User: What chemical problem does this site on the HAD-IA family hydrolase from Marinospirillum sp. pose for a nanobody?

Target: MHRIQLIIFDLDGTLLDTAPEVTLAANDALEEAGLRAISLEQTRQWVGRGAENFLEKALEFSAGQKKVVFAELLARFYYFYEKYSGTRSYLYPSAKEVVQYFHQQGKRLAVLTNKFKAGADKTLQAHGLYDYFDEVLGGDSFADKKPNPVGVHYLLDKYRVAPDEVLFLGDSSHDVQTAHQAGVKVWVFPHGYNHGEPLAASNPDRILTGFDELLQRL

Starting nanobody: QVQLVETGGGLVQAGGSLRLSCAASGNTFNIERMGWFRQAPGKQRELVAAIFDTGFLSYADSVKGRFTISRDNTKGSVYLQMNSLKPEDTAVYYCAAALLIGRHRTETYWGRGTQVTVSS

Predicted starting complex, target first:
């Protein structure tokens, strides 16, 4: 931690459990299209690889024999998702305390998420986290999303930090792959959204039990 | 409060080149980044290339090595040099500018678009 100058956080499944608001947004879009609703548990199984991937899985379950223009459904999903961002999401235990600690230590803090930026900003504002972050980068901030390392490369350039001065905190194999491609250290939490896949198979530098363990290591 | 005007689109044969230009006018004071998006019929609008106020450049994987974004700060213009064009590059190309309206929150302004058609 002495050498670390920049901490990058994933949002959904890392800082915040956002599955409830994703479910609400998805169900408004699906029901508007005349399709059956999905459950919160299904959302938890399907989130983690971006909104388009999630909605494809939801549509496979919900469509039955109906034909739906996916681009139109996706646009409605984004509309409702922005509407509900920050209204049905919950901080993981000690997540805010860790963010506050690093801020107090003078570290640069960034969010790098595949969630669209407007929703990420709104969710962070609703939970009182927004002002701790020097940067918030969404899935629409660059041409490519995680696991492409472009977001990390941008932050390295902006803050003039070396890769060995960066810690990436995430919850998925996409976060690990992003960090590996950028040459930065990555620690992951099992409390997020991983589609039932073992996190260890992605070879993170560390798997933490939660933010409480991270605080004990500081 | 920013107006963006694209020029340089047209019809070109596969393997050819085009240069798109985007002129920004109005309140351009807090532009964080400018870029080019494209939209093919029946597809979603996608980011092709961006240039940030830091000088950082970002390209979609599908255009790397073929397209180059650049900026003339004296004119406030952004350019997209498109080489080795393919029929798959056929789309309406939009200039966009993201303006800072807060600590790191932005508002995006769009041009009207210019058609690029690549024939085989």
């Amino acid at each position: 931690m002495h050498r670390i100058q920049l901490i990058i956080f994933d949002l959904d499944g890392t800082l915040l459990d956002t599955a409830p608001e994703v479910t609400l947004a998805a169900n408004d879009a699906l029901e508007e299209a005349g399709l059956r609703a999905i459950s919160l548990e299904q959302t938890r199984q399907w989130v983690g690889r971006g909104a388009e991937n999630f909605l494809e899985k939801a549509l496979e379950f919900s469509a039955g024999q109906k034909k739906v223009v996916f681009a139109e459904l996706l646009a409605r999903f984004y509309y409702f998702y922005e509407k509900y961002s920050g209204t049905r999401s919950y901080l993981y235990p000690s997540a805010k305390e860790v963010v506050q600690y690093f801020h107090q230590q003078g570290k640069r803090l960034a969010v790098l998420t595949n969630k669209f930026k407007a929703g990420a900003d709104k969710t962070l504002q609703a939970h009182g986290l927004y002002d701790y972050f020097d940067e918030v980068l969404g899935g629409d901030s660059f041409a490519d999303k995680k696991p492409n390392p472009v977001g990390v490369h941008y932050l390295l350039d902006k803050y003039r930090v070396a890769p060995d001065e960066v810690l990436f905190l995430g919850d998925s194999s996409h976060d690990v792959q992003t960090a590996h491609q950028a040459g930065v250290k990555v620690w992951v939490f099992p409390h997020g959204y991983n589609h039932g896949e073992p996190l260890a198979a992605s070879n993170p530098d560390r798997i933490l039990t939660g933010f409480d363990e991270l605080l004990q290591r500081l | 409060q920013v107006q963006l005007v694209e020029t340089g689109g047209g019809l070109v044969q596969a393997g050819g080149s085009l240069r798109l230009s985007c002129a920004a006018s109005g309140n351009t004071f807090n532009i964080e980044r400018m870029g080019w998006f494209r939209q093919a019929p029946g597809k979603q609008r996608e980011l092709v290339a961006a240039i940030f106020d830091t000088g950082f450049l970002s390209y979609a994987d599908s255009v790397k090595g073929r397209f180059t974004i650049s900026r003339d700060n004296t004119k406030g213009s952004v350019y997209l040099q498109m080489n080795s064009l393919k029929p798959e590059d056929t789309a309406v190309y939009y200039c966009a500018a993201a303006l800072l309206i807060g600590r790191h929150r932005t508002e995006t302004y769009w041009g009207r678009g210019t058609q690029v058609t690549v024939s085989s």

Model: The surface mixes aromatic rings with acidic side chains, so a binder must cover nonpolar patches without stranding charges. With each chain numbered sequentially, the binder's CDR2 residues Phe52 and Phe56 sit around the target's Phe142 and Tyr154, while CDR3 reaches the stretch from Tyr130 to Val136. All structures and binding effects here come from computation, not from laboratory measurement.

User: In the first round, would the binder bind better or worse after F52W and F56Y?

Model: Far worse, by prediction. In the parent sequence, the best design so far, Phe52 rests against the target's Phe142 and Tyr154, and Phe56 against Val150, His153, Tyr154 and Asp157. The variant has no reliable pose, so this round cannot distinguish the effect of the larger ring from that of the added hydroxyl.

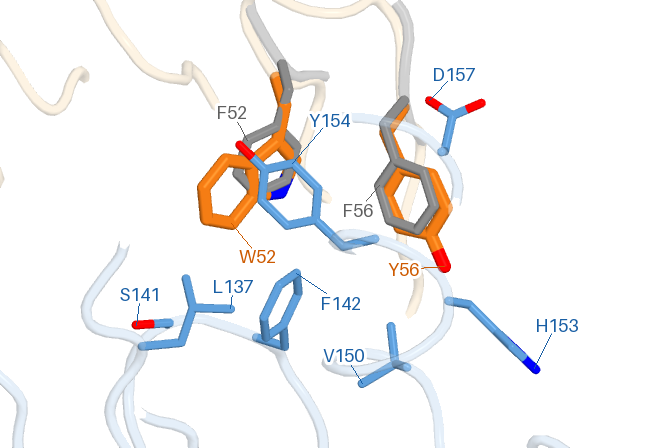
F52W and F56Y near target Phe142, His153 and Tyr154, with old side chains gray, new ones orange and target residues blue. In every panel, a dashed line is a polar contact in that particular model; some don't hold up in repeat predictions, and the text doesn't count them.

User: Which direction does binding move with S58K and R105F?

Model: Sharply downward, in the model. Ser58 in CDR2 only grazes the target's Phe142, Ala143 and Val150, while Arg105 in CDR3 hydrogen-bonds to Gln125 and, through its backbone, to Tyr130. The variant cannot be placed confidently, and either substitution could be responsible.

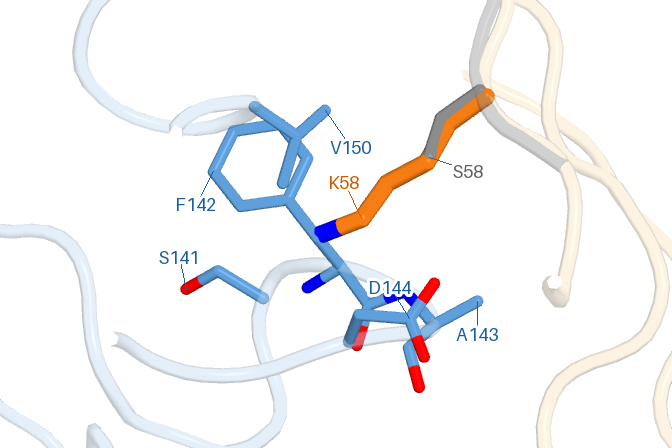
S58K laid onto the earlier pose, near target Phe142, Ala143 and Val150.

User: Does H104K bring about stronger binding than the parent sequence has?

Model: No, predicted binding is about the same. His104 in CDR3 hydrogen-bonds with the target's Lys117, Tyr130 and Phe133 and lies along Asp134 to Val136. Lysine instead bonds to the backbones of Tyr130 and Phe133, and binder Arg105 loses its bond to Tyr130. An amine suits backbone carbonyls, which may offset the losses. The parent stays.

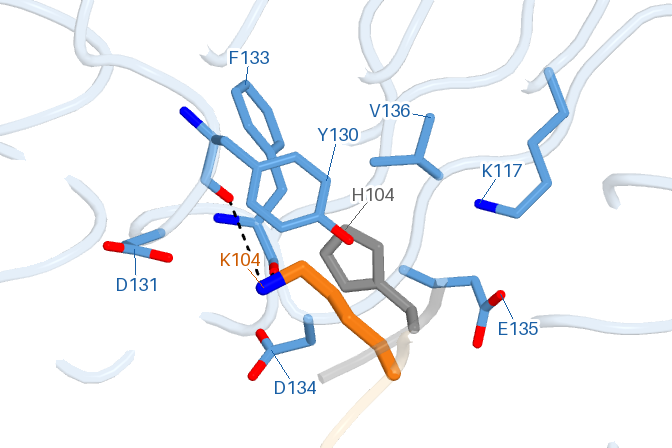
H104K beside target Lys117, Tyr130 and Phe133.

User: Would F52W alone be considered affinity-maturing?

Model: Yes, predicted affinity rises greatly, and this becomes the parent sequence. Tryptophan meets the same target rings, Phe142 and Tyr154, perhaps covering them more fully. The binder's framework Asp61 also gains hydrogen bonds to Asp144 and Asn148. The first round's loss therefore seems to come from F56Y, alone or in combination.

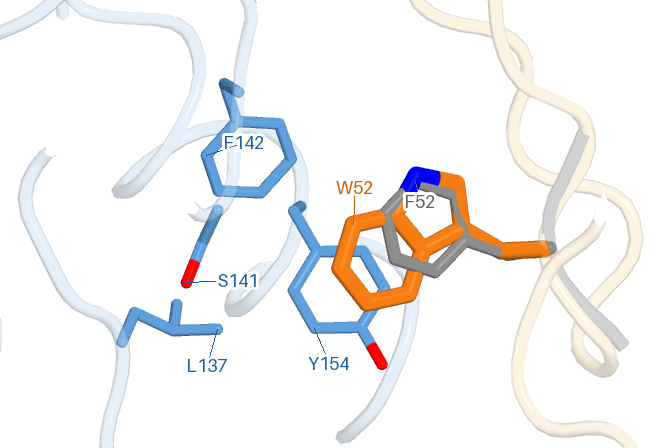
F52W beside target Phe142 and Tyr154.

User: Would the binder do better or worse after S58D?

Model: Better, as modelled, so it is carried forward. Where serine makes only glancing contact, aspartate sits against the target's Phe142 and hydrogen-bonds to the Ala143 backbone. A short carboxylate is well suited to accepting a bond from a backbone amide, which plausibly outweighs the loss of binder Arg105's bond to Gln125.

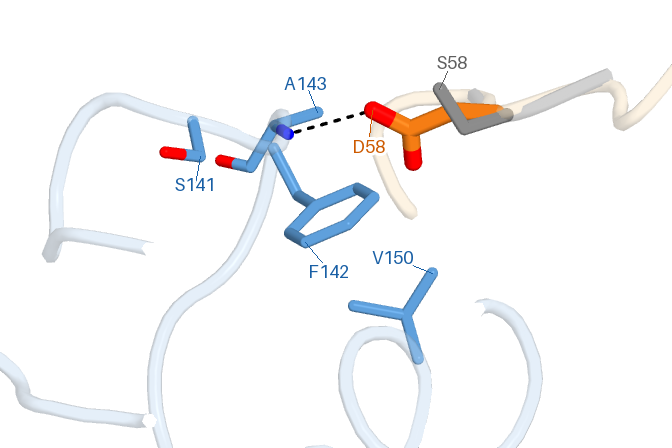
S58D beside target Phe142 and Ala143.

User: Which way does binding move with Y59H and H104K together?

Model: Upward, in the prediction, and both join the parent sequence. Binder position 59 in CDR2 just brushes the target's Ala143 and Asp144 with either residue. Lys104 again trades histidine's wider contacts for bonds to the Tyr130 and Phe133 backbones, while binder Arg103 loses a bond to Asp131. The contacts do not explain the gain. H104K was neutral on an earlier parent, but Y59H is untested alone, so neither can take the credit.

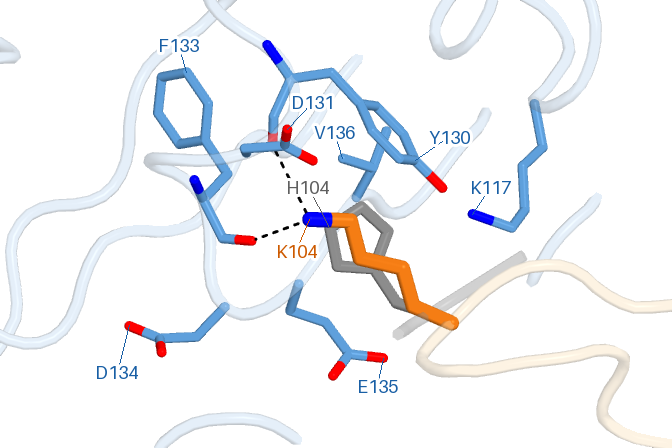
H104K beside target Tyr130, Asp131 and Phe133.

User: Do D58R and R105K bring about stronger binding?

Model: No, computed binding weakens greatly. The binder adopts a different pose, in which Arg58 meets the target's Tyr101 and Gln104 instead of Phe142 and Ala143. Arg105 has only marginal contact in the parent, and lysine has no consistent partner. Replacing a short acceptor with a long cation may undo the Ala143 anchor, though the substitutions cannot be separated.

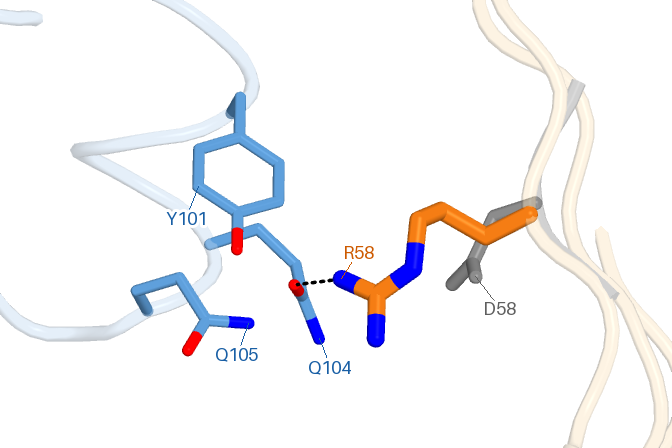
D58R with the old binder laid onto the new pose, near target Tyr101, Gln104 and Gln105.

User: Would F56K count as affinity-maturing?

Model: No, it is expected to erode affinity severely. Phe56 spans Val150, His153, Tyr154 and Asp157 on a target helix, and with lysine no dependable pose emerges. Although Asp157 offers an opposite charge, a flexible cation probably cannot replace the ring's broad nonpolar face.

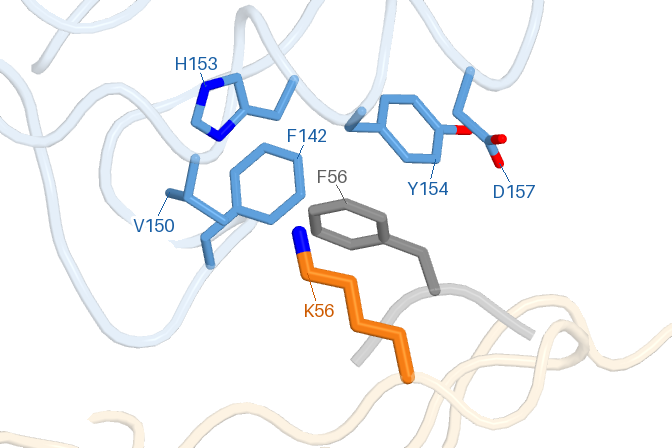
F56K beside target Val150, His153, Tyr154 and Asp157.

User: Would binding be better or worse after F56L?

Model: Worse, according to the model. Of phenylalanine's target partners, leucine keeps only Tyr154. Binder Asp53 and Thr54 pick up contacts on that helix, but Asp61 loses its bond to Asn148. Being hydrophobic is apparently not enough without the ring's reach.

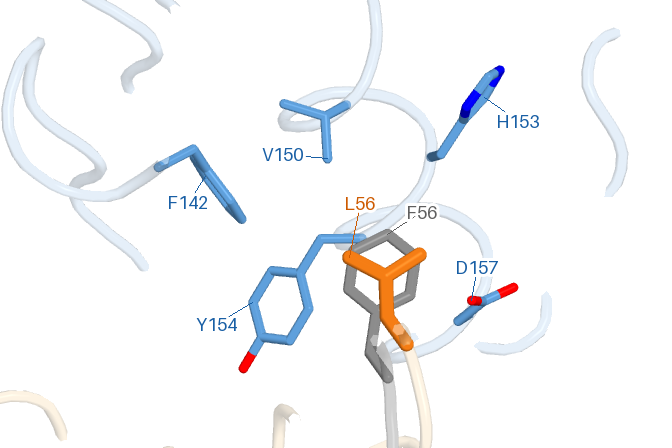
F56L beside target Val150, His153, Tyr154 and Asp157.

User: Where does binding go with F56L and K104R?

Model: Steeply downward, by prediction. Leu56 again touches only the target's Tyr154. Arg104 forms a salt bridge with Asp131 and lies against Tyr130 and Asp134, but lacks lysine's bonds to the target backbone. The drop exceeds that of F56L alone, suggesting that here the salt bridge is a poor exchange for those bonds.

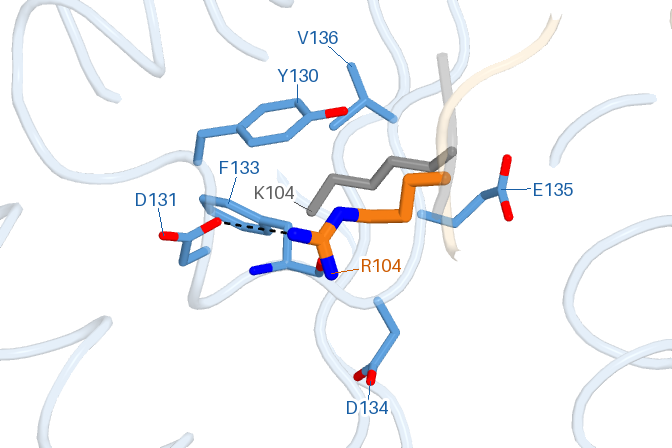
K104R beside target Tyr130, Asp131, Phe133 and Asp134.

User: Does W52F give stronger binding than the parent sequence?

Model: No, modelled binding roughly matches it, and Trp52 stays. Phenylalanine keeps the target's Phe142 and Tyr154 and gives up only Ser141. The contacts do not explain why tryptophan mattered so much earlier; its advantage may depend on the substitutions adopted since.

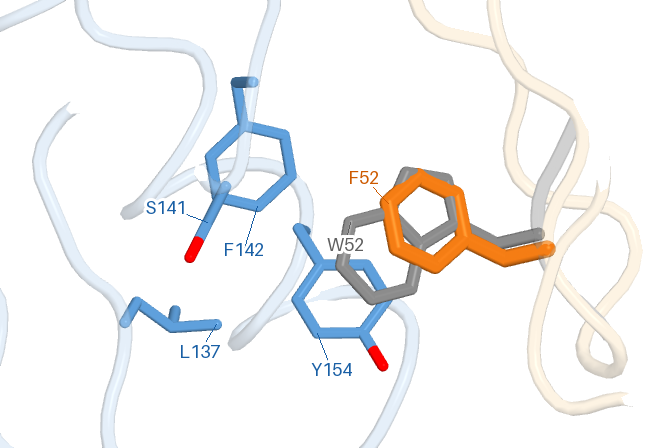
W52F beside target Ser141, Phe142 and Tyr154.

User: Would D58T with R105K be considered affinity-maturing?

Model: No, predicted affinity falls a long way. Thr58 touches the target's Val150 but loses Phe142 and the Ala143 backbone bond, and Lys105 again finds no lasting contact. Losing that bond is a plausible cause, but R105K also accompanied D58R and could contribute to both drops.

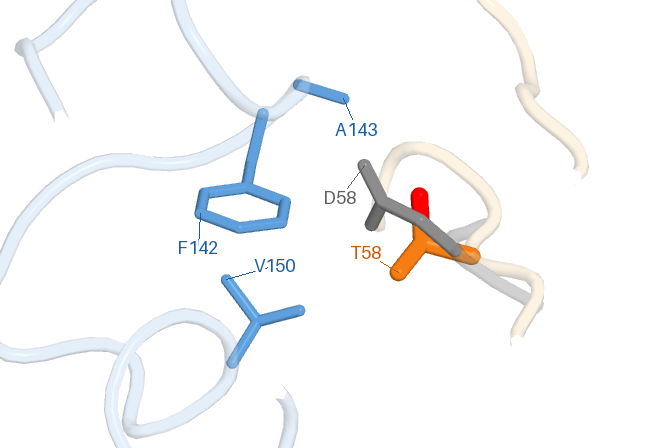
D58T beside target Phe142, Ala143 and Val150.

User: Would the binder bind better or worse after R103S?

Model: Neither; it is predicted to be similar, and the parent stands. Arg103 in CDR3 hydrogen-bonds to the target's Phe133 backbone, whereas serine makes no steady contact. That bond seems dispensable, perhaps because Lys104 engages the same stretch.

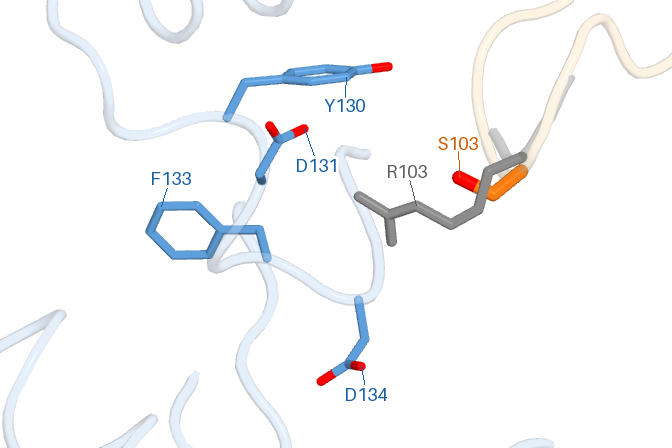
R103S near target Phe133 and Asp134.

User: Which direction does binding move with F56G?

Model: Far downward, as computed. Glycine removes the side chain that covers the target's Val150, His153, Tyr154 and Asp157, and no trustworthy pose remains. Lost packing is the likely cause, possibly compounded by a more flexible loop.

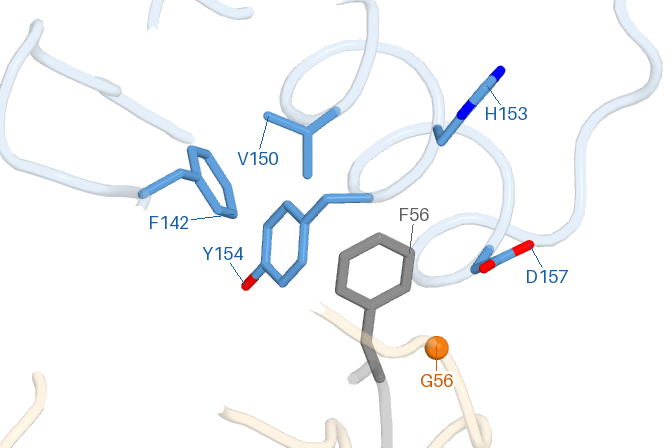
F56G beside target Val150, His153, Tyr154 and Asp157.

User: Do D58P and R103N strengthen binding?

Model: No, predicted binding is much weaker, and the pose is uncertain. In the parent, Asp58 bonds to the target's Ala143 and Arg103 to Phe133. Since position 103 tolerates serine, suspicion falls on proline, which lacks the carboxylate and constrains the backbone, but this round does not isolate it.

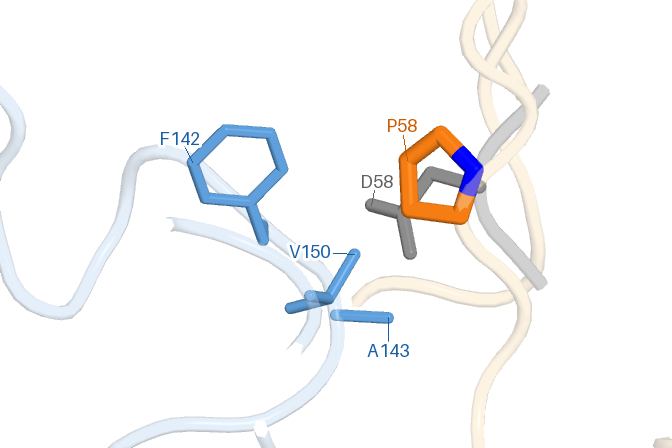
D58P laid onto the earlier pose, near target Phe142, Ala143 and Val150.

User: Would E32N be an affinity-maturing substitution?

Model: No, computed affinity stays about flat, so it is not kept. Glu32 in CDR1 sits near the target's like-charged Glu135, and asparagine removes that pairing without finding a partner. Binder Arg33 gains a bond to the Ser141 backbone and Arg103 one to Asp131, with no net benefit. The repulsion may simply be mild.

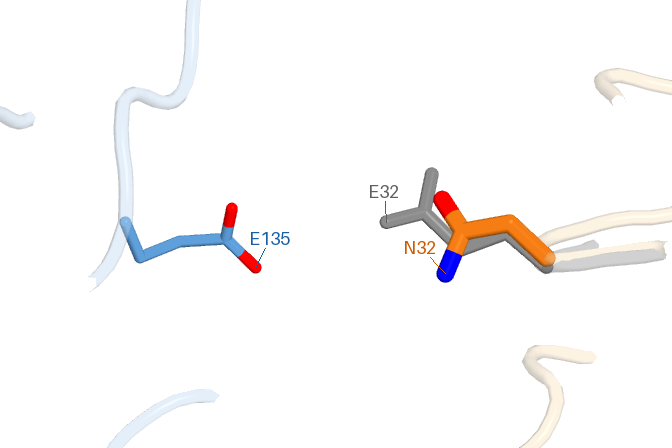
E32N near target Glu135.

User: Which design comes out best overall?

Model: The one carrying F52W, S58D, Y59H and H104K. It is predicted to bind far better than the starting nanobody, with a confidently modelled interface.

Final nanobody: QVQLVETGGGLVQAGGSLRLSCAASGNTFNIERMGWFRQAPGKQRELVAAIWDTGFLDHADSVKGRFTISRDNTKGSVYLQMNSLKPEDTAVYYCAAALLIGRKRTETYWGRGTQVTVSS

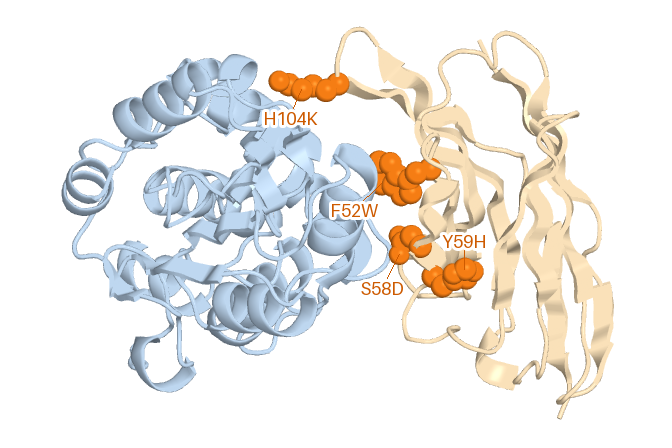
The whole final complex, with the target pale blue, the binder pale orange and side chains that differ from the start as orange spheres.

User: What does this target want from a binder?

Model: The predictions favor an aromatic core in CDR2. Binder position 56 is best as phenylalanine, spread across the target's Val150, His153, Tyr154 and Asp157. Position 52 suits a ring against Phe142 and Tyr154, with tryptophan far better in one background and level with phenylalanine in another.

Around that core, they favor bonds to the target backbone: aspartate at binder position 58 for Ala143, and lysine or histidine at 104 for the Tyr130 to Phe133 stretch. Framework Leu47 and Asp61 add contacts along the target's loop from Phe142 to Asn148, while binder positions 32 and 103 each tolerate the neutral polar replacement tested alone.

They argue against lysine, glycine or leucine at 56 and, less directly, against tyrosine there or arginine at 104. Replacing Asp58 or Arg105 also looks risky, although those replacements were tested only in pairs.